The target is the regulatory protein RecX from Anaerolineae.

Target sequence: MLQSKKRVADAIDYLQEQATLDAAYRRDDDIVHYEKIILVLKRMGYRRAVAYLKTEAAIWRAMKRKQEYDLYRVVLNMVLPPK

Starting antibody Fv, numbered sequentially along each chain: VH: QVQLPESGPRLVKPSETLSLTCSVSGEAPPTILYRYTWIRQHPGKGLEWIGNINNVGSTYYSPSLKTRLTISIDTSKNQFYLRLNSATAADTAVYYCARGPVYHGPSRPLGDAIDVWGQGTTVTVSS VL: DIVMTQSPLSLPVTPGEPASISCRSSQSLLNSYGNNKLDWYLQKPGQSPQLLIYLASNRFSGVPDRFSGSGSGTYFTLKISRVEAEDVGVYYCMQSIQQLPTFGQGTKVEIK

The predicted pose of the binder on its target:
Amino acid sequence: MLQSKKRVADAIDYLQEQATLDAAYRRDDDIVHYEKIILVLKRMGYRRAVAYLKTEAAIWRAMKRKQEYDLYRVVLNMVLPPK
Amino acid sequence: QVQLPESGPRLVKPSETLSLTCSVSGEAPPTILYRYTWIRQHPGKGLEWIGNINNVGSTYYSPSLKTRLTISIDTSKNQFYLRLNSATAADTAVYYCARGPVYHGPSRPLGDAIDVWGQGTTVTVSS
Amino acid sequence: DIVMTQSPLSLPVTPGEPASISCRSSQSLLNSYGNNKLDWYLQKPGQSPQLLIYLASNRFSGVPDRFSGSGSGTYFTLKISRVEAEDVGVYYCMQSIQQLPTFGQGTKVEIK
């Protein structure tokens, strides 16, 4: 539980940095992905947030939206326990 | 039933800080991304976008105002704030607060139009 | 910044007649999902703005079907099929494709 809180905090920091570093040059839709995921990680409990991320990743993959799918995969790898 | 009353001083002296509060009178679902926006309208002129903040605290400011501008949010009070330092007569305007959900994702419409506007408050910057 | 240019800036109308307003952007408003990030607002006299059309062509809830939006990329049109007296006011387009949204100058519609 404490380790999952740290992994979630690290993921939020990563997403905030991504939104900040490229904000001036990115289209708004790209930055909205980071901000929505941050909201989910902050406002849902860990189990519900992980379920949301898995669901979104699966949908983006089915739509063949590789960039969006890869983002959700990166965040999942950060918040899930190591293998 | 969402309402966005603006409040704050109607008269501001030059060089002072223009400060406004927007009170959000309605529940926002906690997992919907919202943008809380300040927009102003100079006398007889069109709409000018000032800046926003979302419910994770990320801000974006109009480049022409950003050196003087601070927008903040207090989610526990359902309020967001505008501070514009070093006011001049050119800042005289009606100030609107506004809100819109950001619909983003494969199962939702992609849109972020502003669907709720406050009634506006007139701020005069005059000696 | 993306510049939004409206035409005409003043539009006197006779009730019952059609009206058309154009909005041109200095860059494409089409996102990678196929949506044009272009909205239309009406500010009636003495009122706050209100949303009419979002994503170029979708009527917002409660907006009469005499209002329609069209266009893609850099050129957009708002049409009123039969103007009513309550349609007077200033119409604004706004882009939200980038983090800095920008409004058109406004088109003042008034009864002739």
């Amino acid at each position: 539980m404490l380790q999952s809180k740290k992994r979630v905090a690290d993921a939020i920091d990563y997403l905030q940095e991504q939104a900040t570093l490229d904000a001036a040059y990115r289209r708004d839709d790209d930055i909205v992905h980071y901000e929505k995921i941050i909201l989910v990680l902050k406002r849902m409990g860990y189990r519900r947030a992980v379920a949301y991320l898995k669901t979104e990743a699966a949908i983006w993959r089915a739509m063949k939206r590789k960039q969006e799918y890869d983002l959700y995969r990166v965040v999942l790898n950060m918040v899930l326990p190591p293998k | 039933q969402v309402q966005l009353p603006e409040s704050g001083p109607r008269l501001v002296k030059p060089s002072e800080t223009l400060s406004l509060t927007c009170s959000v009178s309605g529940e926002a679902p906690p997992t919907i991304l919202y943008r809380y926006t300040w927009i102003r309208q100079h006398p007889g002129k069109g709409l000018e976008w000032i800046g926003n903040i979302n419910n994770v605290g990320s801000t974006y400011y109009s480049p022409s105002l950003k050196t003087r501008l601070t927008i903040s949010i207090d989610t526990s009070k359902n309020q967001f704030y505008l501070r514009l330092n070093s006011a001049t007569a050119a800042d005289t305007a009606v100030y609107y607060c506004a809100r819109g959900p950001v619909y983003h994702g494969p199962s939702r419409p992609l849109g972020d139009a502003i669907d709720v506007w406050g009634q506006g408050t007139t701020v005069t910057v005059s000696s | 910044d993306i510049v939004m240019t409206q035409s005409p800036l003043s539009l006197p109308v006779t009730p019952g007649e059609p009206a058309s307003i154009s909005c041109r952007s200095s860059q494409s408003l089409l996102n990678s999902y196929g949506n044009n990030k272009l909205d239309w607002y009406l500010q009636k006299p003495g009122q706050s703005p209100q949303l009419l059309i979002y994503l170029a062509s979708n009527r917002f809830s409660g907006v009469p079907d005499r209002f329609s939006g069209s266009g893609s990329g850099t050129y957009f049109t708002l049409k009123i099929s039969r103007v009513e007296a309550e349609d007077v006011g200033v119409y604004y387009c706004m882009q939200s494709i980038q983090q800095l949204p920008t409004f058109g100058q406004g088109t003042k519609v008034e009864i002739k």

Every structure and binding outcome here is computed, not measured.

What does VH Arg35Ala, in CDR-H1, do to the starting design?

Prediction: The mutant is expected to be a far weaker binder. VH Arg35 forms a salt bridge with target Asp28, which alanine cannot make. Losing that charge pair is a likely cause, though the mutant cannot be placed reliably on the target.

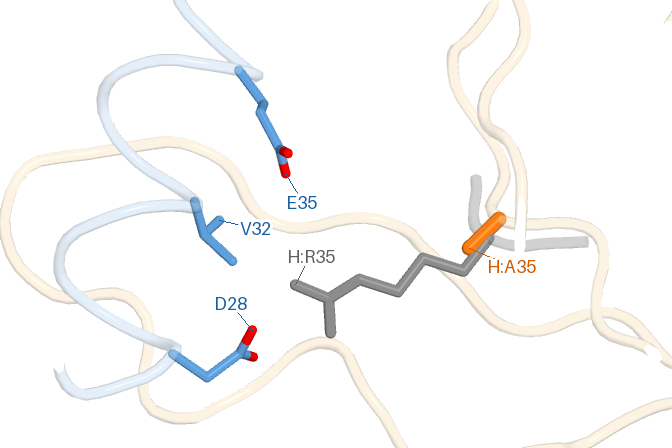
VH Arg35Ala overlaid on the earlier pose, with the old side chain gray, the new one orange and target Asp28, Val32 and Glu35 blue. In every panel, a dashed line is a polar contact in that particular model; the text counts only contacts that most of the models share.

How does VL Tyr33Arg, in CDR-L1, fare?

Prediction: It ranks far worse than the start. The tyrosine lies against target Asp29, Trp60, Arg65 and Glu68 and hydrogen-bonds to His33 and Glu68. The mutant's pose is uncertain, but a flexible, charged arginine probably cannot stand in for the ring and its hydroxyl.

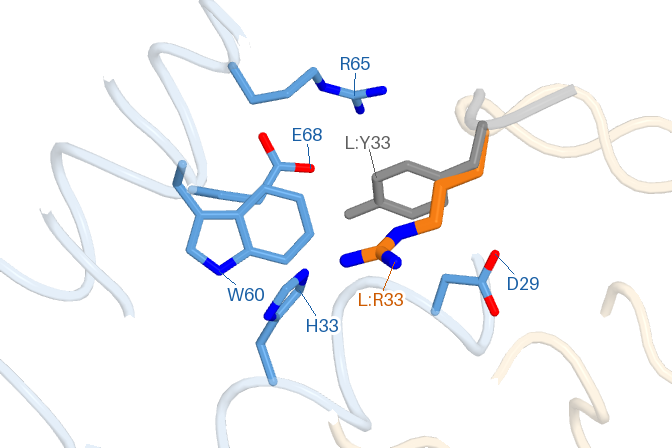
VL Tyr33Arg overlaid on the earlier pose, with target Asp29, His33, Trp60, Arg65 and Glu68.

What about VH Leu33Ile/Arg108Ile with VL Tyr33Leu?

Prediction: Predicted binding is far weaker, again without a dependable pose. Beforehand, VH Leu33 rests on target Glu35, and VH Arg108 grazes target Glu56. Losing the VL tyrosine is a plausible cause, but the mutations are not separated here.

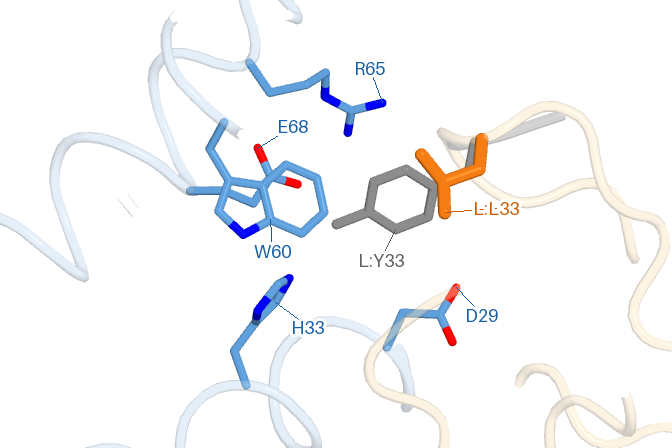
VL Tyr33Leu overlaid on the earlier pose, with target Asp29, His33, Trp60, Arg65 and Glu68.

What follows from VH Ser58Ile, in CDR-H2?

Prediction: It is expected to enhance affinity greatly, giving the best design so far. Serine only skims target Glu35, while isoleucine lightly touches Ala19, Thr20, Glu35 and Ile38. Elsewhere, VH Tyr60 settles against target Ala23, and new salt bridges join VH Arg35 to target Glu35 and VL Lys37 to target Asp28. The larger, nonpolar side chain may help mainly by changing how the antibody sits.

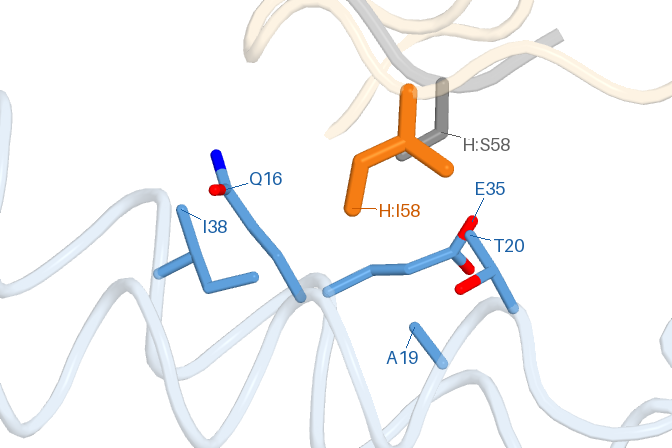
VH Ser58Ile with target Gln16, Ala19, Thr20, Glu35 and Ile38.

What does adding VH His104Pro, in CDR-H3, do?

Prediction: It is predicted to improve binding and is carried forward. Proline keeps histidine's packing against target Val32, His33 and Lys36, but gives up Trp60 and the hydrogen bond to His33. Some other contacts also go, including the bridge from VL Lys37 to target Asp28. The contacts do not explain the gain; perhaps proline steadies the loop.

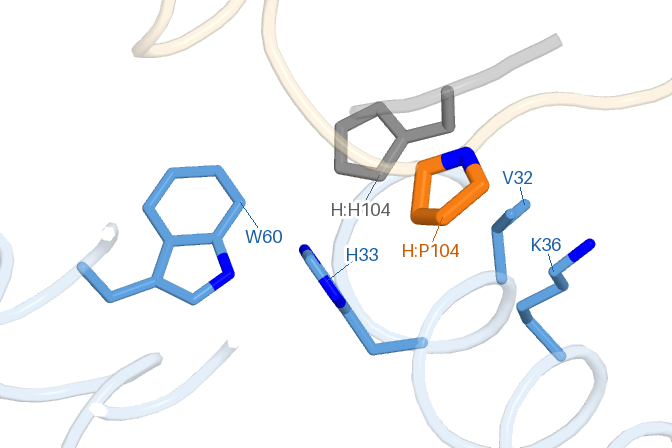
VH His104Pro with target Val32, His33, Lys36 and Trp60.

How does VH Thr31Tyr, in CDR-H1, compare?

Prediction: It ranks about level with the best design so far and is not kept. The backbone hydrogen bond to target Lys36 persists, and the ring adds packing against Arg43 and Met44 to no evident benefit.

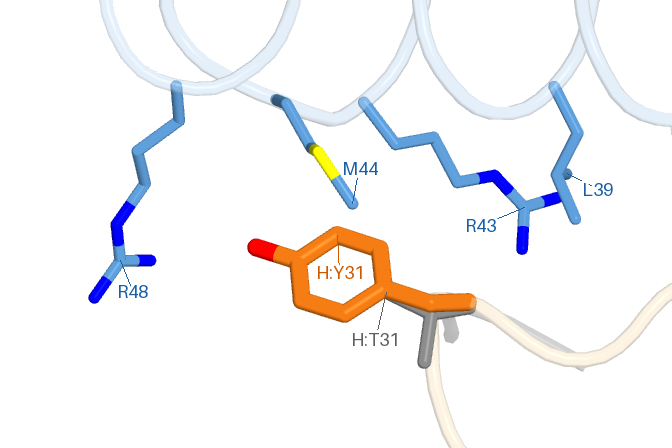
VH Thr31Tyr with target Leu39, Arg43, Met44 and Arg48.

What happens with VH Thr31Tyr/Ile32Thr/Asp112Asn, spanning CDR-H1 and CDR-H3?

Prediction: This mutant is expected to be a stronger binder, and all three mutations are kept. VH Tyr31 makes the same contacts as it does alone. VH Thr32 brushes target Lys36 and Leu39, where isoleucine brushes only Leu39. VH Asp112 sits near the like charge of target Asp28, whereas neutral asparagine lightly touches Asp28 and Val32. Relief of that repulsion is plausible, but no mutant isolates it.

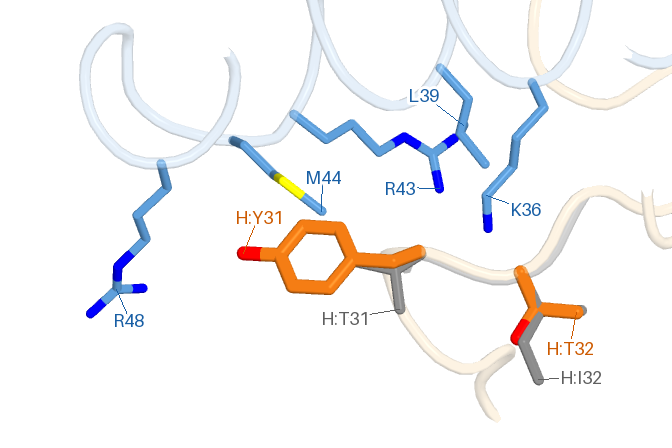
VH Thr31Tyr/Ile32Thr with target Lys36, Leu39, Arg43, Met44 and Arg48.

What comes of VH Pro104Glu with VL Tyr33Ser/Ser96Ile?

Prediction: The combination is expected to reduce affinity sharply. VL Ser33 hydrogen-bonds to target Arg65 but lacks the tyrosine's broad contacts. VH Glu104 loses proline's packing, and VL Ile96 loses serine's faint contact with target Asp28. VL Ile97 also stops packing against target Arg27. Any of these losses may contribute.

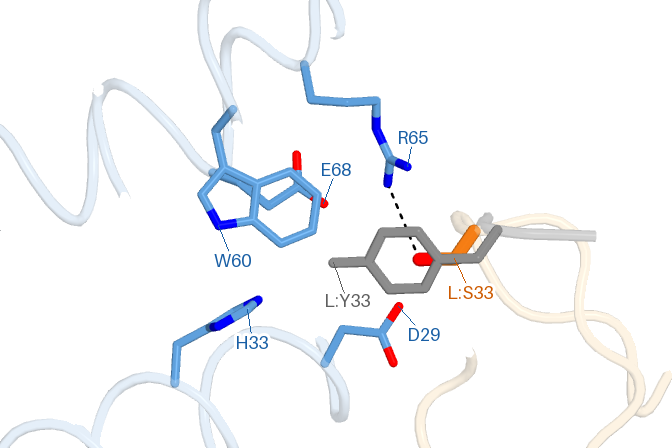
VL Tyr33Ser with target Asp29, His33, Trp60, Arg65 and Glu68.

What does VH Tyr103Gly, in CDR-H3, do?

Prediction: Predicted binding is about the same, and the tyrosine stays. Either residue only grazes target Val32, so this ring seems to contribute little.

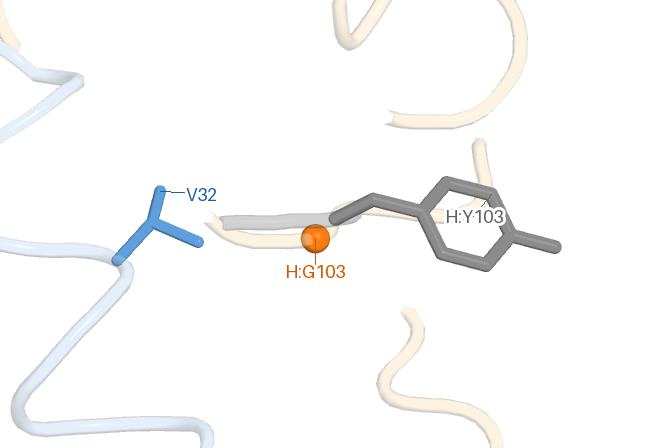
VH Tyr103Gly with target Val32.

How does VH Tyr31Ile/Asn54Ser/Pro104Glu fare?

Prediction: It ranks worse than the best design so far. VH Ile31 extends its packing to target Leu39 and Val40, and VH Ser54, in CDR-H2, preserves the hydrogen bond to target Glu35. VH Glu104 gains a salt bridge with target Lys36 but leaves Val32 and His33. Losing proline may outweigh the additions, though its share is unknown.

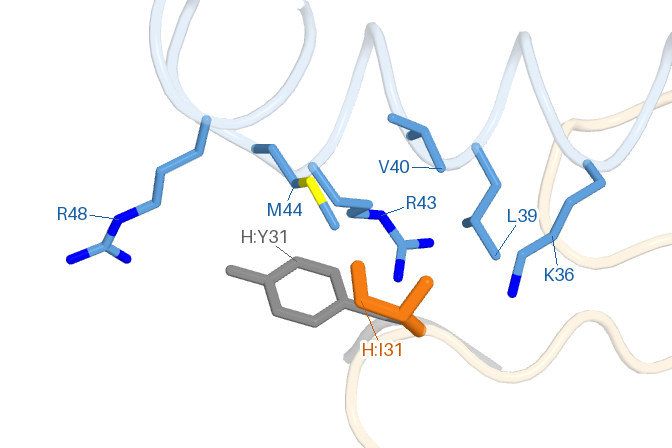
VH Tyr31Ile with target Lys36, Leu39, Val40, Arg43, Met44 and Arg48.

What about VH Val102Ala/Pro104Asp with VL Gln99Ala, in CDR-H3 and CDR-L3?

Prediction: These mutations are predicted to impair binding. VH Ala102 hardly reaches target Val32, which valine packs against, and VH Asp104 retains only a light touch on target Lys36. VL Ala99 keeps the backbone hydrogen bond with target Arg26 but loses Ala23, Asp28 and Ile31. Thinner packing overall is a likely explanation.

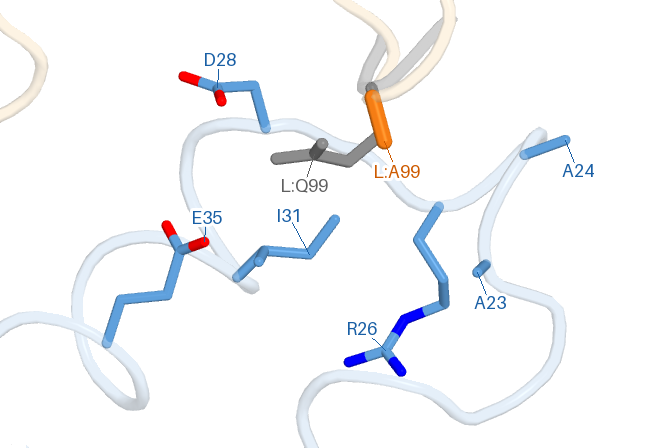
VL Gln99Ala with target Ala23, Ala24, Arg26, Asp28, Ile31 and Glu35.

What follows from VL Ser28Pro, in CDR-L1?

Prediction: Expected affinity is essentially unchanged, and the mutation is left out. Serine and proline both just skim target Arg27, suggesting a peripheral position.

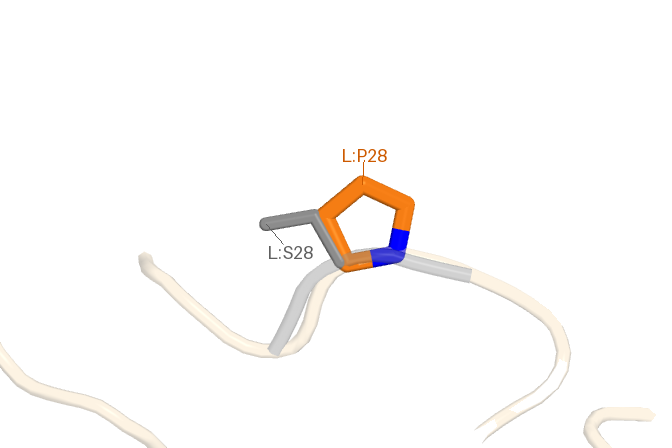
VL Ser28Pro, with no target residue near enough to be drawn.

How does VL Leu100Ile, in CDR-L3, compare?

Prediction: It ranks about the same, and leucine remains. Leucine rests against target Tyr25, while isoleucine makes no lasting contact, so that packing appears dispensable.

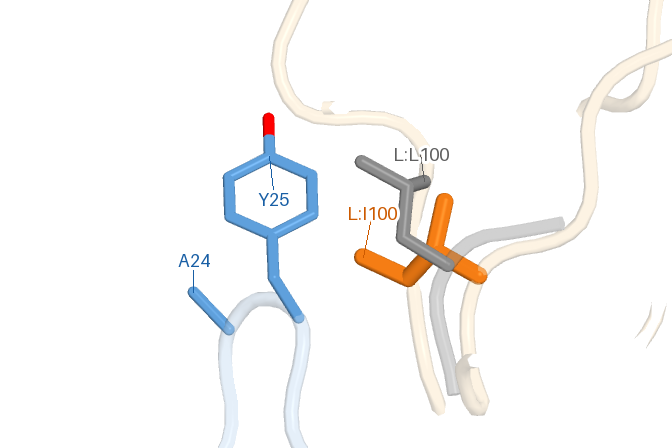
VL Leu100Ile with target Ala24 and Tyr25.

What happens with VH Tyr31Leu/Pro104Asn and VL Tyr33Lys?

Prediction: The mutant is expected to be a much weaker binder. VH Leu31 preserves its position's contacts, but VH Asn104 packs only against target Lys36. VL Lys33 merely brushes target Trp60, without the tyrosine's hydrogen bonds. Those two positions are the likelier causes.

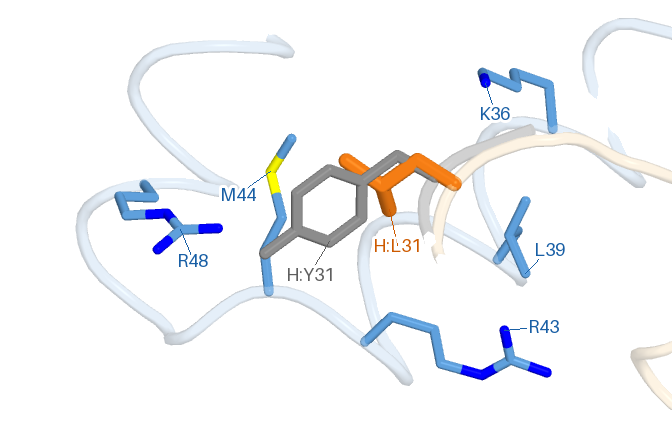
VH Tyr31Leu with target Lys36, Leu39, Arg43, Met44 and Arg48.

What comes of VH Asn55His with VL Ile97Val/Leu100Phe, in CDR-H2 and CDR-L3?

Prediction: Predicted binding is weaker. VH His55 loses asparagine's backbone hydrogen bond to target Arg43. The shorter VL Val97 holds its backbone bond with target Asp28 but no longer packs against Arg27, and VL Phe100 trades target Tyr25 for a glancing contact with Ala24. New VH packing elsewhere apparently does not compensate.

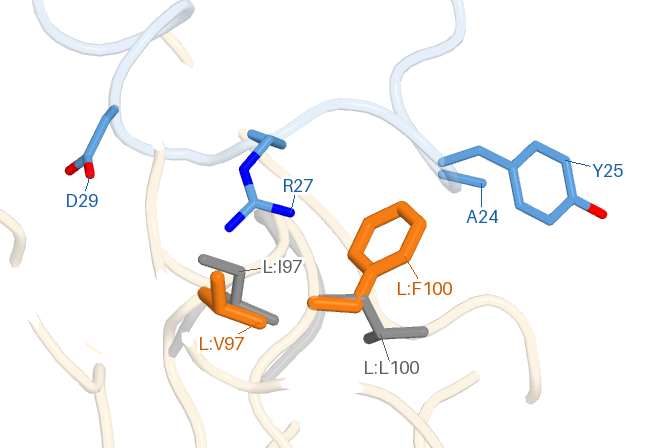
VL Ile97Val/Leu100Phe with target Ala24, Tyr25, Arg27 and Asp29.

What does VH Pro30Ile, in CDR-H1, do?

Prediction: It is expected to leave affinity about where it is, and is not adopted. Isoleucine keeps the backbone hydrogen bond to target Arg43 and adds packing there, with no clear advantage.

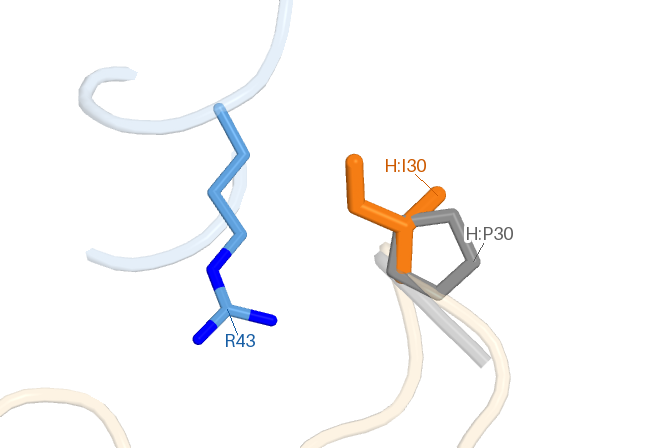
VH Pro30Ile with target Arg43.

The best design overall carries VH Thr31Tyr/Ile32Thr/Ser58Ile/His104Pro/Asp112Asn with VL unchanged, and is expected to be a far stronger binder than the start.

Final sequence: VH: QVQLPESGPRLVKPSETLSLTCSVSGEAPPYTLYRYTWIRQHPGKGLEWIGNINNVGITYYSPSLKTRLTISIDTSKNQFYLRLNSATAADTAVYYCARGPVYPGPSRPLGNAIDVWGQGTTVTVSS VL: DIVMTQSPLSLPVTPGEPASISCRSSQSLLNSYGNNKLDWYLQKPGQSPQLLIYLASNRFSGVPDRFSGSGSGTYFTLKISRVEAEDVGVYYCMQSIQQLPTFGQGTKVEIK

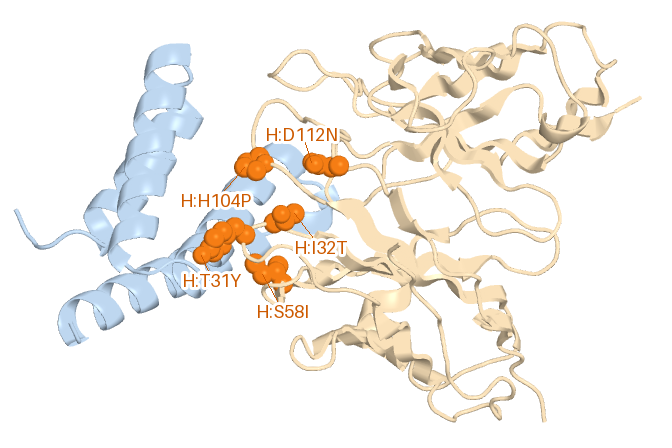
The final complex, with the target pale blue, the binder pale orange and side chains that differ from the start as orange spheres.

The predictions favor a binder that complements this target's acidic residues. Positive VH Arg35 pairs with target Asp28 and Glu35, and VL Lys37 with target Asp29, while VH Asn54 and Tyr60 hydrogen-bond to target Glu35. They also favor tyrosine at VL 33, where ring and hydroxyl together engage the patch around target His33, Trp60, Arg65 and Glu68.

Nonpolar isoleucine at VH 58 and rigid proline at VH 104 each improve predicted binding as single mutations. Support for a neutral residue at VH 112, and for keeping VH Asn55, VH Val102, VL Ile97 and VL Gln99, comes only from combined mutations.

The predictions argue against removing VH Arg35 or replacing VL Tyr33 and, less directly, against acidic or amide side chains at VH 104. Extra packing around target Arg43 brings no clear predicted gain by itself.